The target is an anti-anti-sigma factor from Amycolatopsis xylanica: MDFTMTKTEQAGIEVLTVIGDIDALSVTEFAEIVSAAVESTCDRPVKAFVLDMNSVSFCSVGGLDVLLTAQRKARSAGVHMAVTAGTPVMDRVLTLADPARTVAAYSDREHAVRQCALTTSMV

The starting binder is a nanobody (VHH): QVQLVESGGGLVQAGGSLRLSCAASGFTFRDYYVHWYRQAPGKEREWVAAIYIRSGFTHYADSVKGRFTISRDNAKNTVYLQMNSLKPEDTAVYYCNVLVDDEGREYYEYWGQGTQVTVSS

A model of the two together, with the target as the first chain:
């Protein structure tokens, strides 16, 4: 099982859309993509991006670790990572793995983009 | 049959140290999280720390960062919480929690019975 990722831009905010499964076969590639997104966003004028996971069918506990690790890296780099988790799968997994709510999660892409824009304009 | 057994709790003076253990048995999962939670009387359960068993990556609540260290011994199927510079507000029952997935279907949590930590001033 695997996933695809597409990159778009909405209202000046980069959006990475993930479609499919994050499991033992795909989690390493997922980690590389998310880490690269944090690093590349560091070099952009707008220090925020959206990871749209509303088309993810399953996210293993390894995929959860990628999100938590990426959130820590993003915070250290001054990057705002907003994750969409409006499906039962993603909502449940973040509730279980991120009880401190360290990952900024939103139900839909529009809300996540708006929050990214607000966060960066306040600077 | 999944079993989680916490140990190492007790009474300690403020500024002291304790090491908690969570020994896991009865499952064959190789890909799971271990969380430590704590609950003081009359308060909601609070997350403390986590370790992803496969990678050894650790995560901490801000209230314990720099004072607590979570670690693992995979040969013993045991996770530890080293608690240094203890404060009276660390007084709580500490619970070990295992989070697993069944490779594409569901997530499962398993809980230990808890171990009491009491920090006197």
């Amino acid at each position: 099982m695997d996933f695809t990722m597409t990159k778009t831009e909405q209202a000046g905010i980069e959006v990475l859309t993930v479609i499919g499964d994050i499991d033992a076969l795909s989690v390493t590639e997922f980690a590389e993509i998310v880490s690269a997104a944090v690093e590349s966003t560091c070099d952009r004028p707008v220090k925020a991006f959206v990871l749209d996971m509303n088309s993810v069918s399953f996210c293993s506990v390894g995929g959860l670790d990628v999100l938590l690790t990426a959130q820590r890296k993003a915070r250290s780099a001054g990057v705002h990572m907003a994750v969409t988790a409006g499906t039962p799968v993603m909502d449940r997994v973040l509730t279980l793995a991120d009880p401190a709510r360290t990952v900024a999660a939103y139900s839909d892409r529009e809300h996540a983009v708006r929050q990214c824009a607000l966060t960066t304009s306040m600077v | 049959q999944v079993q989680l057994v916490e140990s190492g709790g007790g009474l300690v003076q403020a500024g002291g140290s304790l090491r908690l253990s969570c020994a896991a048995s009865g499952f064959t999962f190789r890909d799971y999280y271990v969380h430590w939670y704590r609950q003081a009387p009359g308060k909601e359960r609070e997350w403390v720390a986590a370790i992803y068993i496969r990678s050894g990556f650790t995560h901490y609540a801000d209230s314990v960062k720099g004072r607590f260290t979570i670690s693992r011994d995979n040969a013993k199927n045991t996770v530890y919480l080293q608690m240094n510079s203890l404060k009276p507000e660390d007084t709580a029952v500490y619970y070990c929690n295992v989070l697993v997935d069944d490779e594409g279907r569901e997530y499962y949590e398993y809980w230990g019975q808890g171990t009491q930590v009491t920090v006197s001033s």

Residues are numbered sequentially along each chain, without an antibody numbering scheme. The site centres on a target helix carrying V61, G62, L64, D65, L68, T69 and R72, preceded by a loop of F58, C59 and S60. The target's helical V89, V93, L96 and A97, with P99 and A100 in the following loop, extend this largely nonpolar surface.

The effect of each substitution is inferred from how a model rates the predicted interface, so structures and outcomes alike are computed, not measured. Each design modifies the running best, initially the starting binder, and is compared with it.

Problem 1. What do Y33F in CDR1 and S55T in CDR2 do together?

Solution. Predicted binding is stronger, and this design becomes the running best. Binder residue 33 gives up its hydrogen bond to target D65, keeps its packing on V61, D65 and L68, and adds L64. Residue 55 only grazes D65 in either form. A less polar ring plausibly suits this patch, though neither substitution is tested alone.

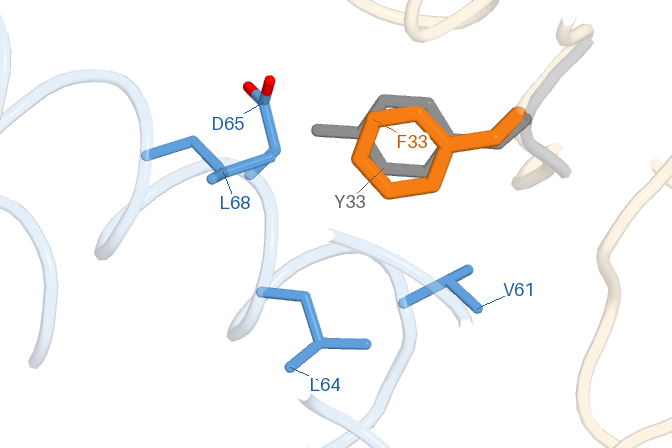
Y33F, with the old side chain in gray, the new one in orange, and target V61, L64, D65 and L68 in blue. These views use one predicted model apiece and draw its polar contacts as dashes; a bond that most other predictions lack is treated as absent in the text.

Problem 2. How does Y32I in CDR1 fare?

Solution. Predicted affinity is about the same, so Y32 stays. The tyrosine only brushes target V61, and isoleucine makes no lasting contact. Elsewhere, binder Y52 gains a hydrogen bond to the target's G62 backbone while binder H59 loses one to D65, changes that may offset each other.

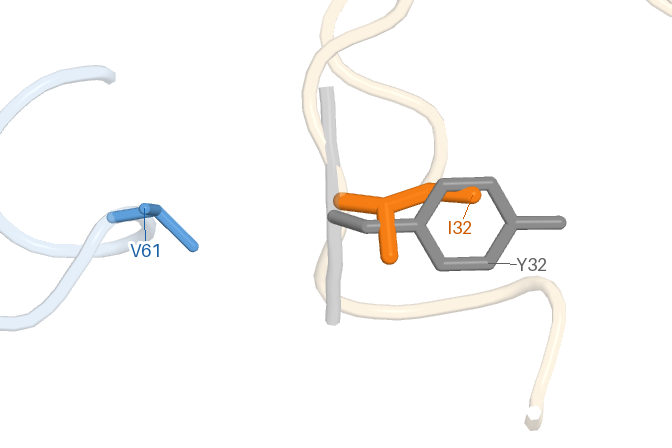
Y32I beside target V61.

Problem 3. What follows from D31E in CDR1 with Y52F in CDR2?

Solution. Predicted affinity rises, and both substitutions are carried forward. The longer E31 lightly touches target G62 as well as V61, while F52 lies against target V61, G62 and D65 just as tyrosine does. Such similar contacts neither explain the gain nor show which substitution supplies it.

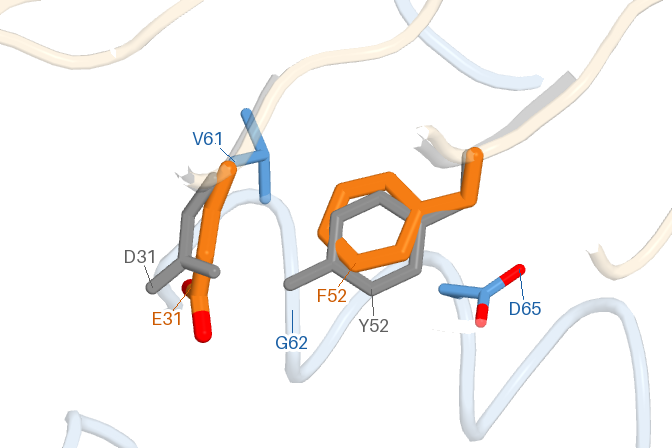
Y52F and D31E with target V61, G62 and D65.

Problem 4. What is the effect of D101Y in CDR3?

Solution. The predicted loss is large, and D101 is retained. The aspartate sits against target F58, S60 and V61 and hydrogen-bonds to the V61 backbone. Tyrosine loses that bond and the S60 contact. Binder Y107 also shifts off target F58, and binder T58 and H59 lose their hydrogen bonds to target R72. A short carboxylate suits the exposed backbone amides at the start of a helix, and a bulky ring probably disturbs this anchor.

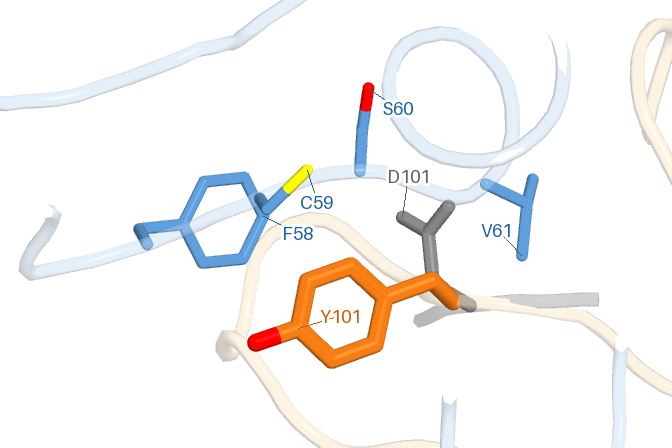
D101Y with target F58, C59, S60 and V61.

Problem 5. What happens when F33Y in CDR1 is paired with V100Y in CDR3?

Solution. The modelled interaction gets weaker, so neither is kept. Y33 recovers hydrogen bonding to target D65 but loses the packing on L64, while binder residue 100 still just skims target V61. The added bonds may be worth less than the lost packing, although the bulk of Y100 could also be responsible.

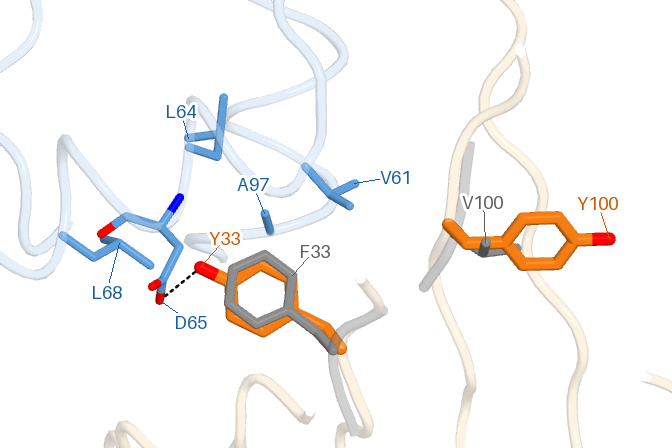
F33Y and V100Y with target V61, L64, D65, L68 and A97.

Problem 6. How does R105K in CDR3 compare with the running best?

Solution. Predicted binding hardly changes, and R105 remains. Arginine has glancing contacts with target D21 and F58, and lysine with F58 alone. Keeping the charge at such a peripheral position apparently disturbs little.

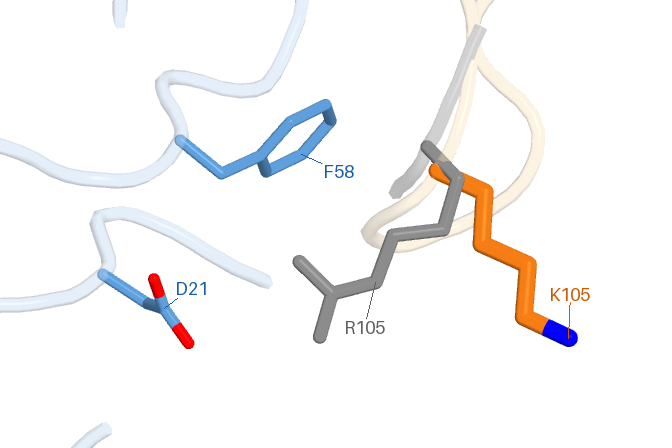
R105K near target D21 and F58.

Problem 7. What does F52L in CDR2 do?

Solution. Predicted affinity is lower, so F52 stays. Phenylalanine covers target V61, G62 and D65, whereas leucine reaches only D65. Glycine leaves a flat spot on a helix, which an aromatic ring probably covers better than a smaller, branched side chain.

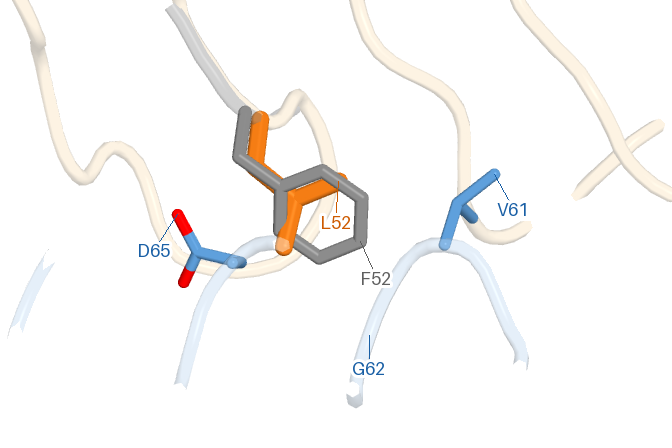
F52L with target V61, G62 and D65.

Problem 8. What comes of F52Y in CDR2 together with G104V in CDR3?

Solution. There is no clear predicted gain or loss, and the running best stands. Y52 keeps the ring's three contacts and adds a hydrogen bond to the target's G62 backbone. Binder residue 104 has no stable contact in either form, though its neighbour R105 gains packing on target D21 and a salt bridge with D23. Either ring seems acceptable at 52, and the extra polar contacts bring no evident net benefit.

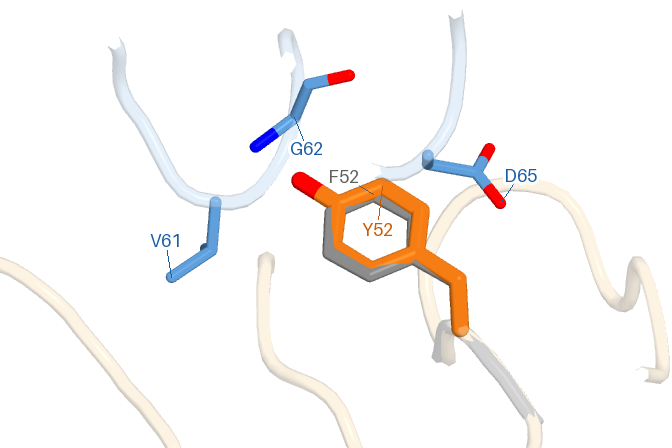
F52Y with target V61, G62 and D65.

Problem 9. How does the binder respond to E109I in CDR3?

Solution. Predicted affinity holds level, and E109 is kept. Both side chains rest on target L96, so the more hydrophobic one finds no new partner. Binder H59 loses its hydrogen bond to target R72 without an apparent net cost.

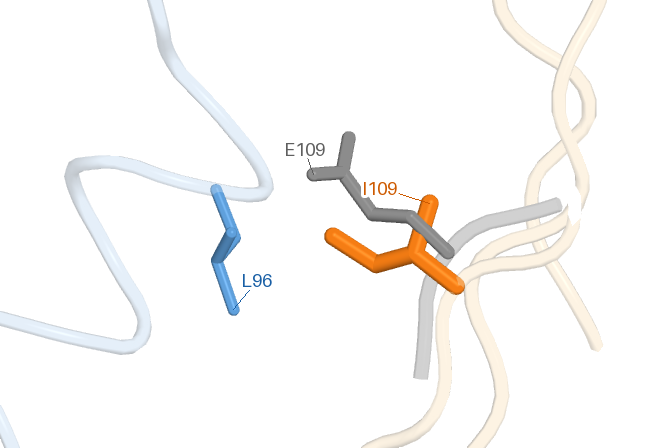
E109I beside target L96.

Problem 10. What results from the charge reversal E31R in CDR1?

Solution. Predicted binding is weaker, and E31 stays. Glutamate lightly touches target V61 and G62, and arginine A24 and V61, while binder L99 gains packing on V61. These contacts do not explain the loss, though a positive charge next to the binder's own R30 might be unfavorable.

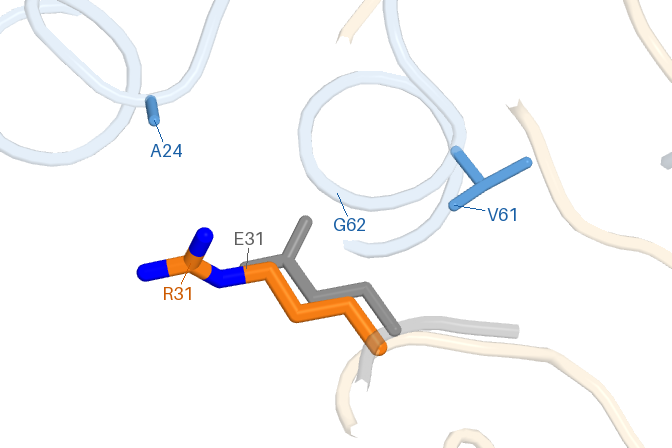
E31R with target A24, V61 and G62.

Problem 11. What is the effect of V100G in CDR3?

Solution. The modelled interaction gets stronger, and G100 joins the running best. Residue 100 scarcely meets target V61 before or after. However, binder E31 now packs against V61 and hydrogen-bonds to the target's G62 backbone, and binder Y107 reaches target V89. Removing a branched side chain may let the neighbouring loops settle closer.

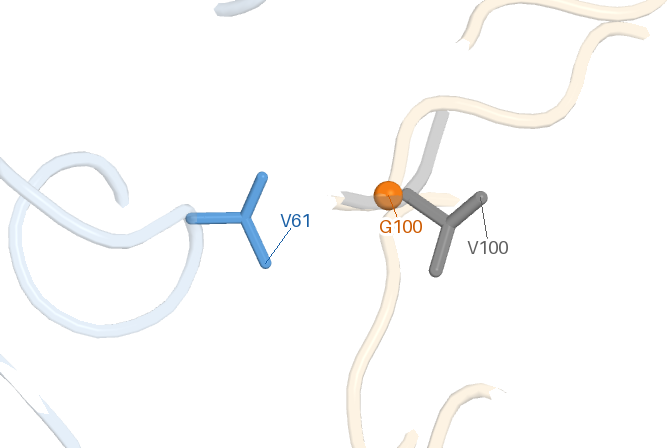
V100G beside target V61.

Problem 12. How do F52W in CDR2 and Y107F in CDR3 fare together?

Solution. Predicted affinity falls sharply, and both are discarded. W52 gains a hydrogen bond to target D65 but leaves G62. Lacking a hydroxyl, F107 loses the bond to the target's C59 backbone and shifts from V89 toward S60, V61 and L64. Binder H35 also loses target A97, and binder T58 its bond to target R72. An oversized ring, a missing anchor or both could be to blame.

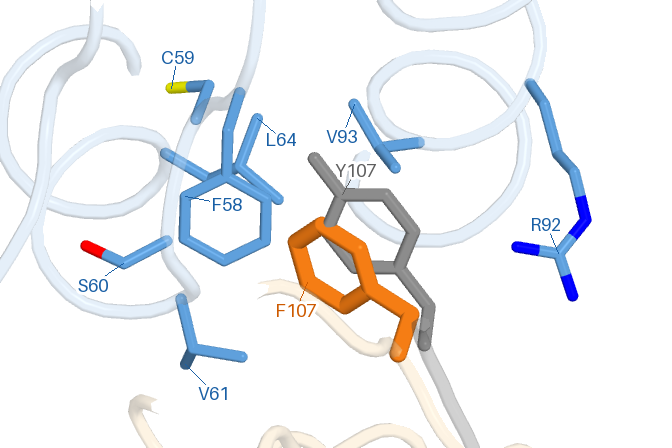
Y107F with target F58, C59, S60, V61, L64, R92 and V93.

Problem 13. What does R30N in CDR1 change?

Solution. Predicted binding is much the same, so R30 remains. Neither side chain holds a contact with the target. Binder E31 loses its packing on target V61 and its bond to the G62 backbone, which suggests that these contacts are dispensable.

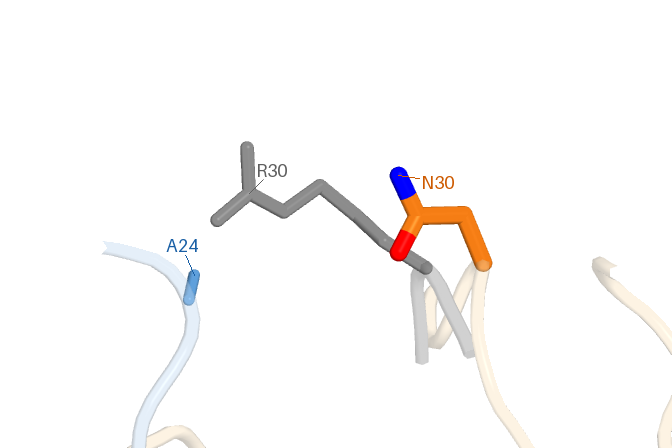
R30N with target A24.

Problem 14. What happens with E103P in CDR3?

Solution. The modelled interaction is essentially unchanged, and E103 stays. Proline gives up a faint contact with target F58, while binder R105 gains packing on target D21. This part of the loop appears to tolerate both stiffening and the loss of a charge.

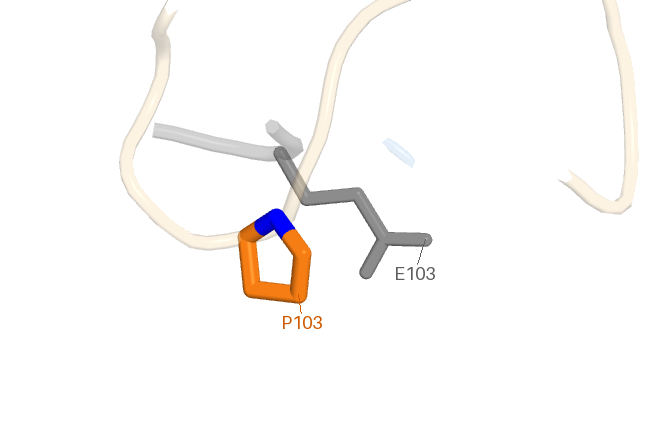
E103P, with no target residue near enough to draw.

Problem 15. How does F29T in CDR1 fare?

Solution. Predicted affinity is higher, making this design the running best. Neither residue at 29 steadily touches the target, so the effect is probably indirect, perhaps through the shape of CDR1. Binder F57 gains packing on target L68 and R72, and binder Y107 on target V61. In exchange, binder E31 and D101 stop packing against V61, and E31 loses its bond to the target's G62 backbone.

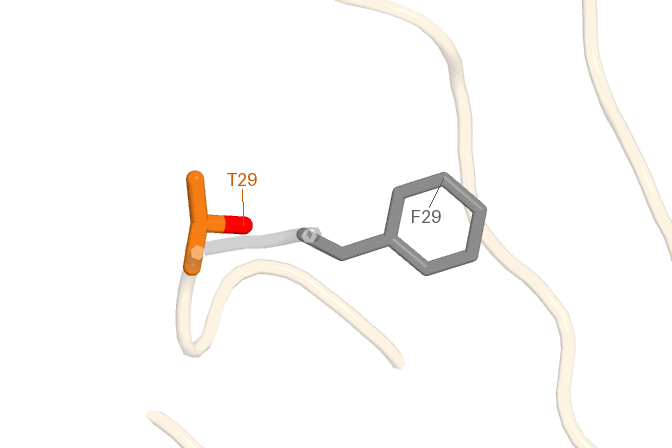
F29T, with the old binder laid onto the new pose and no target residue near enough to draw.

Problem 16. What do R54Y in CDR2 and D101E in CDR3 do together?

Solution. The result is a predicted loss, and neither is carried forward. Y54 drops the arginine's slight contacts with target V27 and G62. E101 preserves the packing on target F58 and S60 and the bond to the V61 backbone. Elsewhere, new polar contacts form with target D65 and D23, but binder F57 leaves target L68 and R72, and binder Y107 stops packing against target C59. The longer acid may shift the binder, but its effect cannot be separated from that of R54Y.

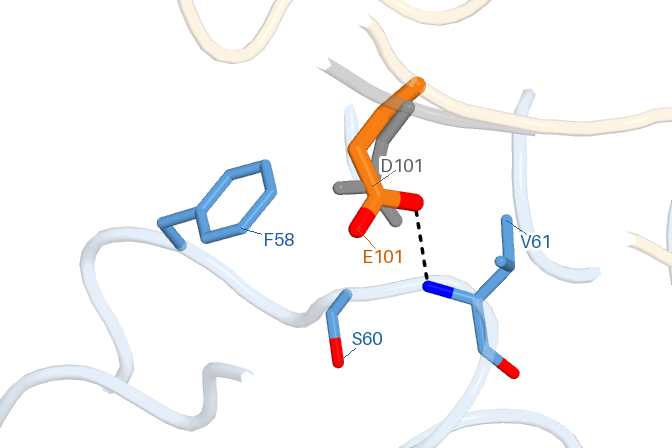
D101E with target F58, S60 and V61.

Problem 17. What follows from F33L in CDR1?

Solution. Predicted affinity falls, and F33 is retained. Phenylalanine spans target V61, L64, D65, L68 and A97, of which leucine keeps only A97. Binder F52 moves from target G62 toward L64 and L68, while binder Y107 and E109 lose packing on target V61 and L96, respectively. Hydrophobicity alone seems insufficient here without the reach of a ring.

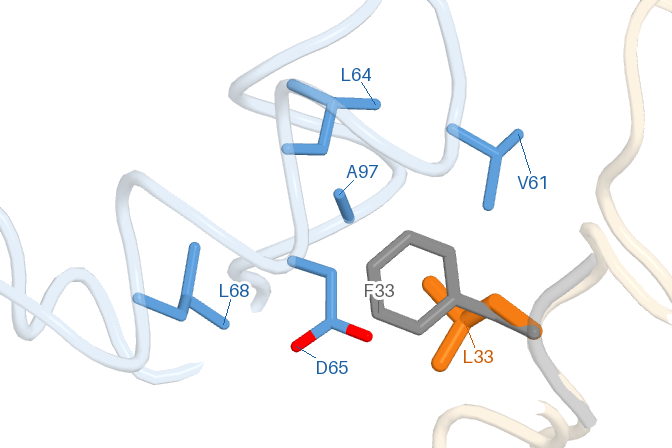
F33L with target V61, L64, D65, L68 and A97.

The best design overall comes from Problem 15 and carries F29T, D31E, Y33F, Y52F, S55T and V100G. Its predicted binding is far stronger than the starting binder's, and its interface is modelled with confidence.

Its sequence is: QVQLVESGGGLVQAGGSLRLSCAASGFTTREYFVHWYRQAPGKEREWVAAIFIRTGFTHYADSVKGRFTISRDNAKNTVYLQMNSLKPEDTAVYYCNVLGDDEGREYYEYWGQGTQVTVSS

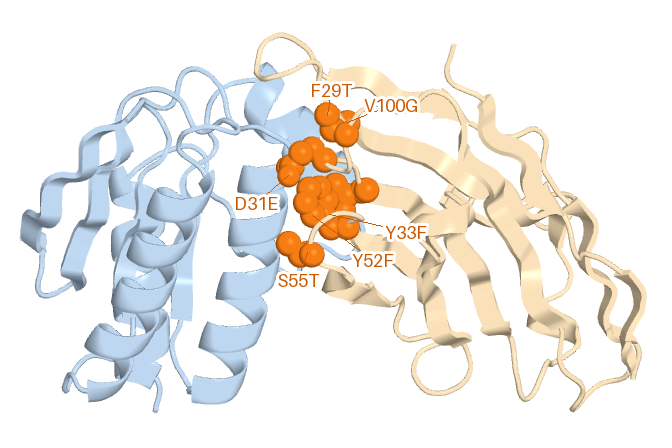
The final complex, with the target in pale blue, the binder in pale orange and the side chains that differ from the start as orange spheres.

Against this target, the predictions favor aromatic rings along the helix running from V61 to R72. Binder position 33 does best with phenylalanine, which bridges to target A97, and position 52 suits phenylalanine, or apparently tyrosine, over target G62. Binder F57 covers target L68, T69 and R72, flanked by hydrogen bonds from binder T55 to D65 and from the binder's T58 backbone to R72. Binder H35, W47 and L99, none of them varied, meet the target stretch from L96 to A100.

At the start of that helix, the predictions favor hydrogen bonds to the target backbone: a short acid at binder 101 for V61, and probably tyrosine at binder 107 for C59. Glycine at 100 and threonine at 29 help the binder, seemingly by letting other residues settle, while the substitutions tried at 30, 32, 103, 105 and 109 make little difference.

The predictions disfavor leucine at binder 33 or 52, tyrosine at 101 and arginine at 31, as well as the pairs F52W with Y107F, R54Y with D101E, and F33Y with V100Y. Extra hydrogen bonds and salt bridges do not reliably raise predicted affinity, so ring packing and the backbone anchors are the features to preserve first.